# Mutations in a nanobody directed at ribonuclease VapC

The surface covered by the binder lay mostly in the C-terminal half of ribonuclease VapC from an Actinomycetes bacterium, where helices and their connecting loops presented a mixture of acidic, polar and hydrophobic side chains. All structures and effects on binding described here are plausible estimates from computation, and none was measured.

The target sequence, possibly one domain of the protein, was: MRVYCDANILLKRVLNEPDSADIESRLEQLLLENAELLSSQITQVEVERTMRRVAGMRQPLQVESALGQVTLVDLKEPVFQNAADVPYRYLTALDAIHVATAFTVSADLVLTLDKQMRAACEELGMAVGP

The binder, a 119-residue nanobody, began as: QVQLVESGGGLVQPGGSLRLSCAASGSIAGATIVGWYRQAPGEQRESVASMFRGGSILYADSVKGRFTISRDNAKNTVALQMNSLKPEDTAVYYCHANFKERGQIVKYWGQGTQVTVSS

Predicted starting complex, target first:
Amino acid sequence: MRVYCDANILLKRVLNEPDSADIESRLEQLLLENAELLSSQITQVEVERTMRRVAGMRQPLQVESALGQVTLVDLKEPVFQNAADVPYRYLTALDAIHVATAFTVSADLVLTLDKQMRAACEELGMAVGP
Amino acid sequence: QVQLVESGGGLVQPGGSLRLSCAASGSIAGATIVGWYRQAPGEQRESVASMFRGGSILYADSVKGRFTISRDNAKNTVALQMNSLKPEDTAVYYCHANFKERGQIVKYWGQGTQVTVSS
């Protein structure tokens, strides 16, 4: 089972927010069921920049924890071509990369809290959670 | 209400080809997306190919270069040409169409057609 996680989902592993415990438990259960957790190379940038903004300095150990056991899909030709072709005008380029990456790798489930990304994934017919 | 019926599945050897067809009971010209999904035994359904009303096409990485989606609005059909088939392509293939109705997405699915790739 391939599970695509956006940056906000993975950040719950290192940020203390009201939904962090539930999302961490969801990810851990998926790993216990031998799910392959996937994201994009762009997700590393998002996590690094968020942790730097929140902490006021680089947080390499927390970044490593957020991305633990996650395979980051390279931003290469199939992903770029699909991201450019996603016609949802309400998506930023960043969200289009996430939606296209999930579609390109045939993710079984997409985890996101972003309503626009959820809508795009559902229009493509992908399962969306948490 | 639209009904979708898939055909063209079957047993084929690795390296072979199949053409799946999906016949719609109503117009698909207004569909925002038409496409194909597949489900292997014990797995969740996965995206294979989607075609947007504007003509953009997305393919899953695992099938890109081997599969081609097409549509014929006059015949209300969607097709999936599958070349260079691999055992990993073995699944039930579903046709789908999404419509925007009163601001909401309504999804229609076919009942599926079995594709088996086995030596």

Residues are numbered sequentially along each chain, without an antibody numbering scheme. Each mutant was made from the best design up to that point, called the reference, and compared with it. The starting design, which could not be placed reliably on the target, was the first reference.

## CDR1 and the target around E123

The double mutation A29S and I33S, both in CDR1, was predicted to strengthen binding greatly. The nanobody now adopted a defined pose in which its S33 formed a hydrogen bond to the backbone of target E123, while S29 made no consistent contact. A small hydroxyl side chain can approach a backbone closely and bond to it, which isoleucine cannot. This made position 33 the likelier source of the gain, although the two mutations were not tested separately. Both were carried forward in the new reference.

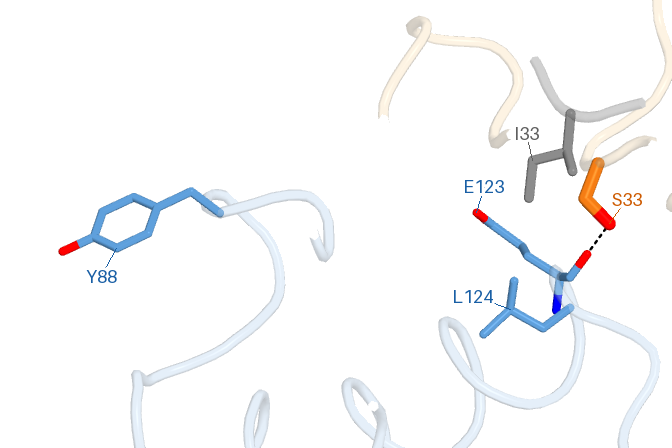
The I33S mutation with target Y88, E123 and L124, showing the old side chain in gray, the new one in orange and target residues in blue. Here and below, any dashes link polar atoms that lie close in one sampled model; the discussion ignores those that don't recur across predictions.

## The CDR2 and CDR3 contacts

K107N, in CDR3, was strongly disfavored by the calculation. The binder's lysine had lain against target G125 and formed a hydrogen bond to its backbone, but with asparagine no reliable pose remained. Asparagine can also donate hydrogen bonds, so the loss may have reflected its shorter reach or the removal of positive charge near an acidic part of the target.

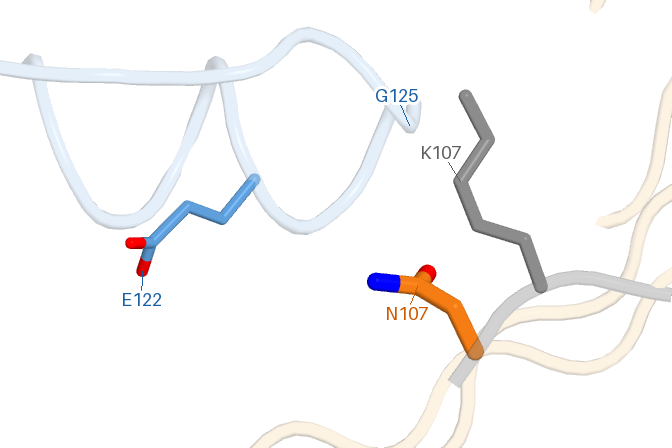
The K107N mutation with target E122 and G125.

In CDR2, I57D was predicted to weaken binding greatly. The isoleucine had only grazed target N82 and D85, yet the mutant could not be placed with any certainty. So little lost contact hardly accounted for the result. Repulsion between the new carboxylate and target D85 was one possible cause, and a change in the shape of the loop was another.

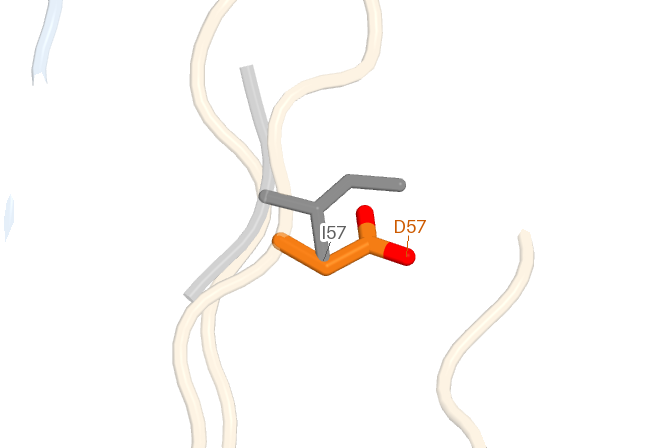
The I57D mutation, with no target residue near enough to be drawn.

The calculation also weighed heavily against the CDR2 pair S56I and I57N. In the reference, binder S56 formed a hydrogen bond to the backbone of target D85 and rested against P87, while I57 made only its marginal contacts. The mutant had no well-defined pose. Loss of the serine hydroxyl offered a reasonable explanation, but the effect could not be separated from that of the asparagine beside it.

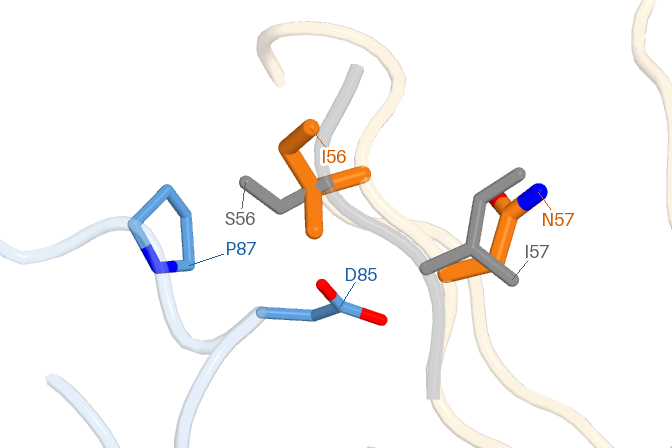
The S56I and I57N mutations with target D85 and P87.

I105L, in CDR3, brought a large predicted weakening of binding. Binder I105 had been in contact with target E122, and the leucine mutant lacked a dependable pose. The two side chains have the same size and similar hydrophobicity, which pointed to shape: the branch at the β-carbon of isoleucine may have suited either this contact or the local backbone conformation.

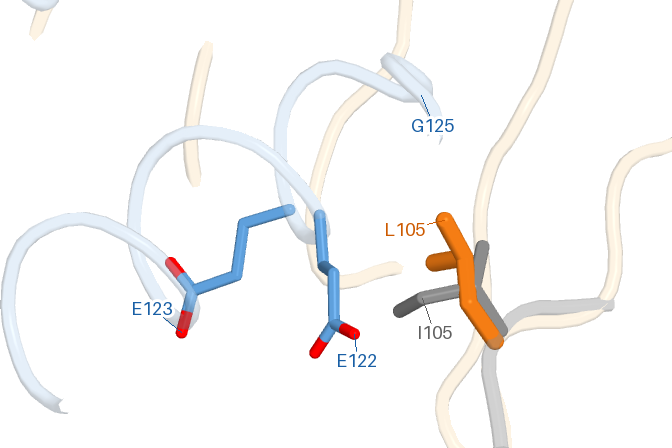
The I105L mutation, superimposed on the earlier pose, with target E122, E123 and G125.

K100R, also in CDR3, was favored by the calculation. The lysine had made no persistent contact with the target, whereas the arginine formed a salt bridge with E122. Since the charge was unchanged, the gain probably came from the longer side chain and its guanidinium group, which pairs well with a carboxylate. Elsewhere, binder framework residue S47 lost a hydrogen bond to the backbone of target F103. This mutant became the reference, with R100 added to S29 and S33.

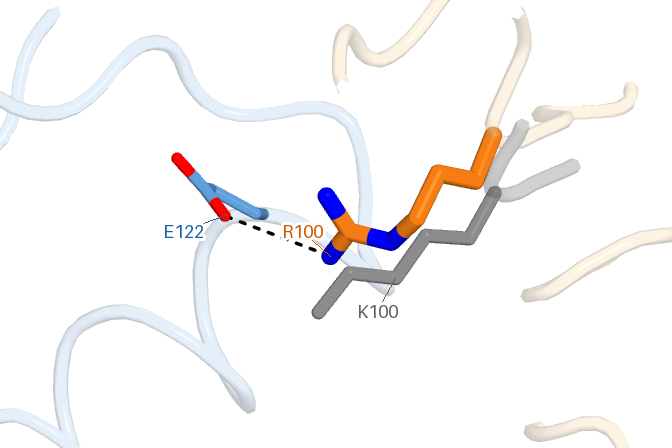
The K100R mutation with target E122.

## CDR1 and the edge of CDR2

Binding was predicted to be much weaker with S33P in CDR1. The serine had bonded to the backbone of target E123 and touched L124, and the proline mutant did not settle into a reliable pose. Proline has neither a hydroxyl nor a backbone amide hydrogen to donate, and it restricts the chain. Together with the isoleucine of the starting design, this suggested that position 33 needed a small polar residue.

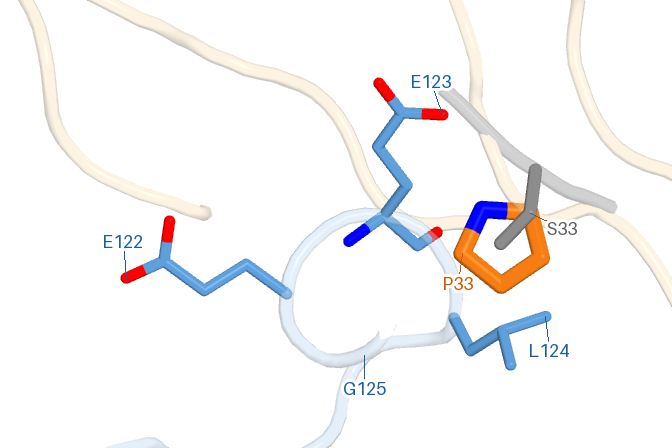
The S33P mutation, superimposed on the earlier pose, with target E122, E123, L124 and G125.

At the neighboring position, T32Y was strongly disfavored. Binder T32 had rested against target E123 and supplied a second hydrogen bond to its backbone, but the mutant's placement was uncertain. Tyrosine retains a hydroxyl, though at the far end of a bulky ring, and it probably could not reproduce the close approach of threonine.

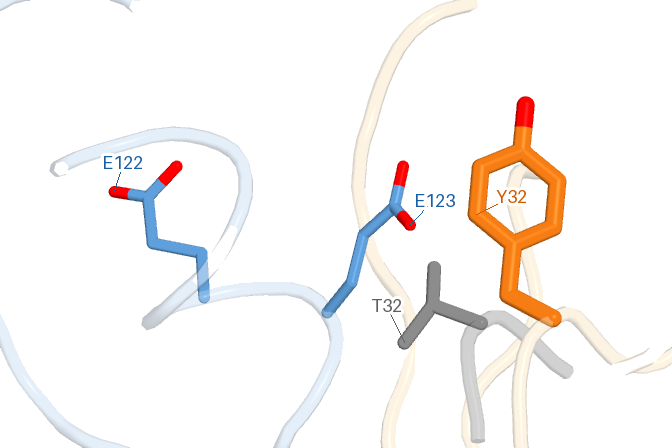
The T32Y mutation with target E122 and E123.

I57A, in CDR2, was predicted to strengthen binding. Alanine, like the isoleucine before it, made only glancing contact with target D85. Farther away, binder framework residue K64 gained a contact with target P78 and lost a hydrogen bond to Q81. These changes did not clearly explain the gain. They did indicate that the bulk of isoleucine was dispensable, so the earlier result with aspartate more likely arose from what it introduced than from what it removed. A57 was retained in the new reference.

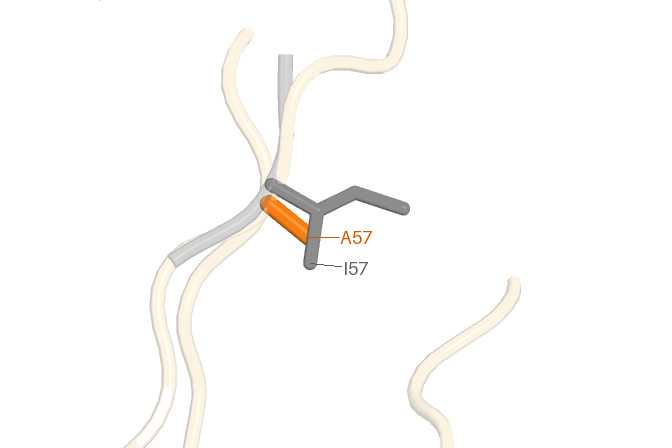
The I57A mutation, with no target residue within drawing range.

The calculation disfavored T32N in CDR1. Asparagine stayed in contact with target E123 but did not keep the hydrogen bond to its backbone, and binder S33 lost its contact with L124. A regained hydrogen bond between binder K107 and the backbone of target G125 did not compensate. The penalty was smaller than for tyrosine, consistent with a site that tolerated a compact side chain better but preferred the precise hydroxyl position of threonine.

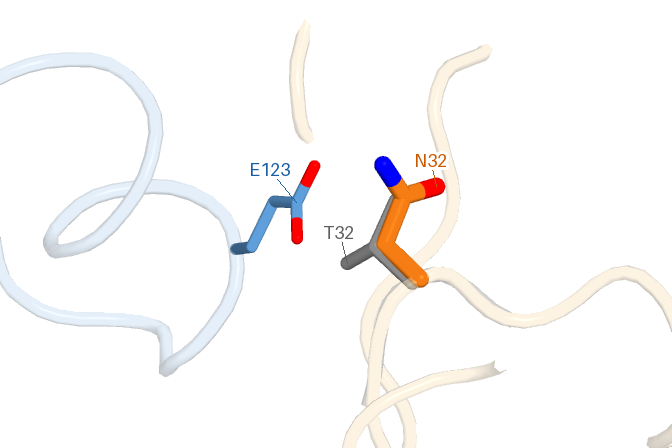
The T32N mutation with target E123.

## CDR2 and the target around F103 and L124

Combining S50W and L58I in CDR2 was predicted to weaken binding severely. Binder S50 had sat against target F103, and L58 had fitted among N82, D85, V86, F103 and L124. No convincing pose was found for the mutant. Tryptophan may have overfilled the space beside F103, or the different branching of isoleucine may have spoiled the fit at position 58. The paired mutation did not distinguish between these causes.

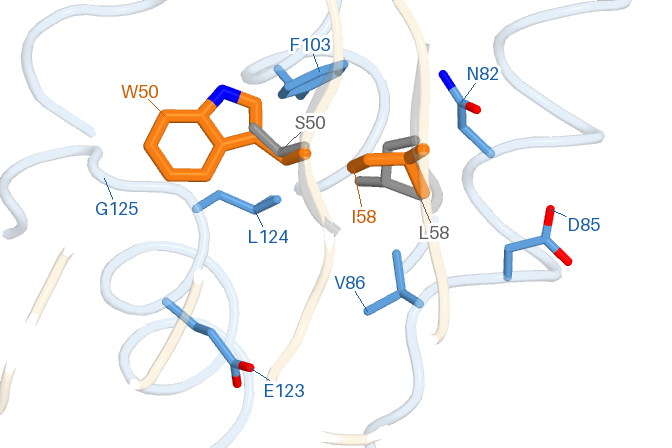
The S50W and L58I mutations with target N82, D85, V86, F103, E123, L124 and G125.

Y59V, in CDR2, left predicted binding essentially unchanged. Valine preserved the hydrogen bond from the binder's backbone to target N82, and binder K107 picked up its bond to the backbone of G125. A contact made through the main chain need not depend on the side chain, which probably explained why the aromatic ring could be removed. As the mutant offered no advantage, the reference kept Y59.

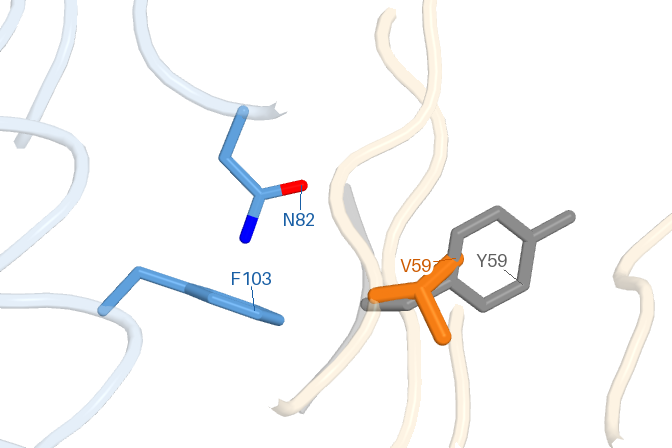
The Y59V mutation with target N82 and F103.

The adjacent mutation L58R was heavily disfavored by the calculation. The leucine's contacts with target N82, D85, V86, F103 and L124 gave way to an ill-defined pose. Although D85 was a potential partner for a positive charge, V86, F103 and L124 made the site largely hydrophobic. Burying a long, charged side chain there was probably costly.

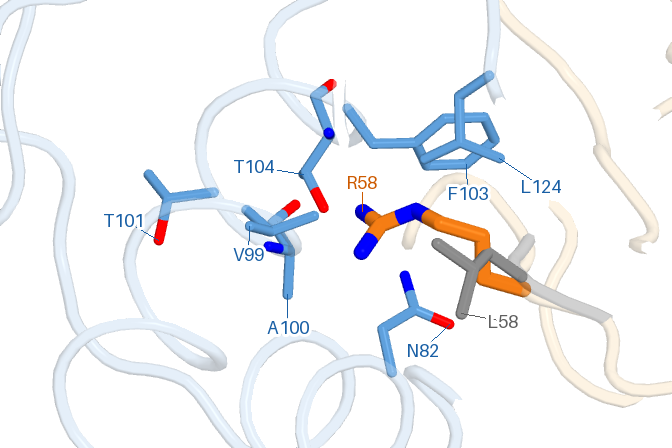
The L58R mutation, superimposed on the earlier pose, with target residues including N82, F103, T104 and L124.

For F52L, in CDR2, the prediction was a large weakening of binding. The phenylalanine had spanned target P87, E123 and L124, whereas leucine reached only P87 and L124, and binder S33 also lost touch with L124. In the binder's framework, S47 gained hydrogen bonds to target S106 and the backbone of F103, and D61 came against T104. These additions did not rescue the mutant, suggesting that the broad aromatic ring mattered more than extra contacts at the periphery.

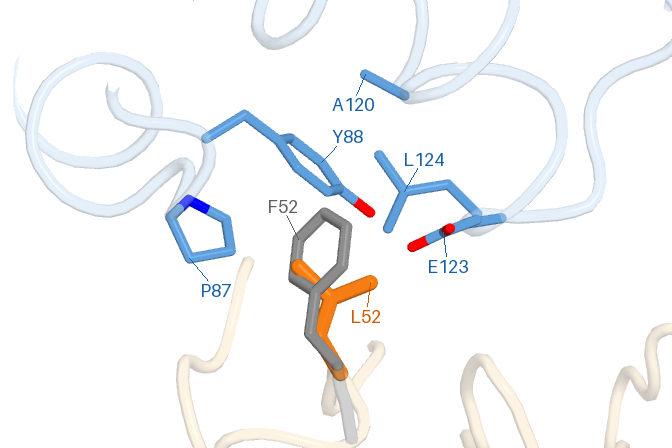
The F52L mutation with target P87, Y88, A120, E123 and L124.

S50R, in CDR2, was predicted to make binding far weaker. Where serine had nestled against target F103, arginine left the nanobody without a trustworthy pose. Both substitutions tried at this position were large, so a shortage of room fitted the two results, though only arginine was tested alone and its charge may have added to the penalty.

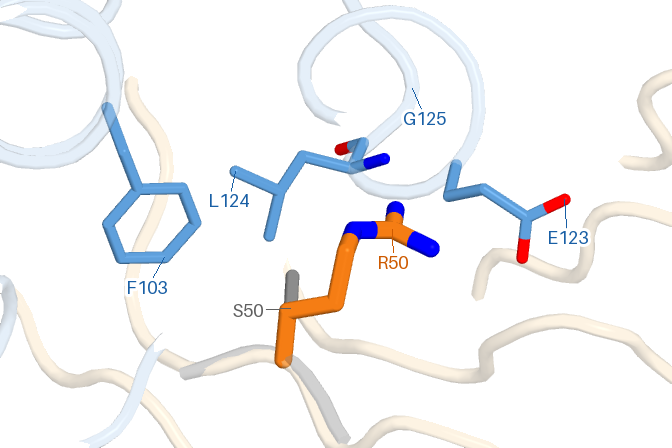
The S50R mutation with target F103, E123, L124 and G125.

## The interface as a whole

The best design carried A29S, I33S, I57A and K100R. It had a confidently modelled interface and was predicted to bind far more strongly than the starting nanobody.

Its sequence was: QVQLVESGGGLVQPGGSLRLSCAASGSISGATSVGWYRQAPGEQRESVASMFRGGSALYADSVKGRFTISRDNAKNTVALQMNSLKPEDTAVYYCHANFRERGQIVKYWGQGTQVTVSS

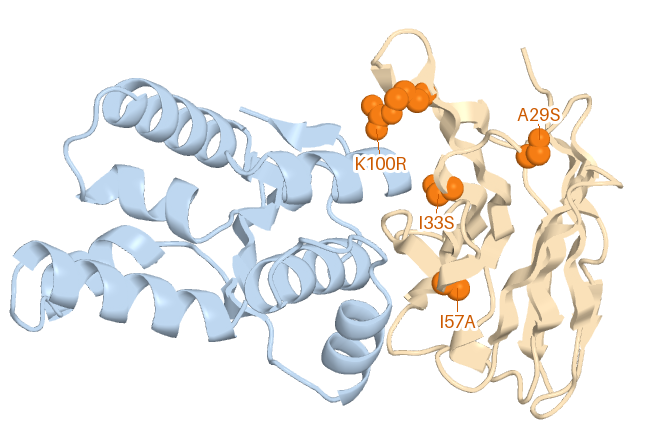
The final complex, with the target in pale blue, the binder in pale orange and the side chains that differ from the start as orange spheres.

The predictions favored a binder with hydrophobic CDR2 side chains flanked by short polar ones. Leucine at position 58 suited the target patch formed by V86, F103 and L124, and phenylalanine at 52 bridged P87, E123 and L124. Small hydroxyl residues, T32 and S33, bonded to the backbone of target E123, and S56 did likewise at D85. Position 50 appeared to need a small side chain beside target F103.

In CDR3, the calculation preferred isoleucine at 105 against target E122 and lysine at 107 against G125. Arginine was favored at 100, although its salt bridge to E122 was not among the steady contacts of the final model. Alanine was preferred at 57, and position 59, which bonded through its backbone, accepted valine as well as tyrosine.

The changes to avoid, according to the predictions, were added bulk at binder positions 32 and 50, proline at 33, a negative charge at 57, a buried positive charge at 58 and a shorter, uncharged residue at 107. Even conservative replacements at 52 and 105 were strongly disfavored, suggesting that this surface selected for side-chain shape as well as chemical class.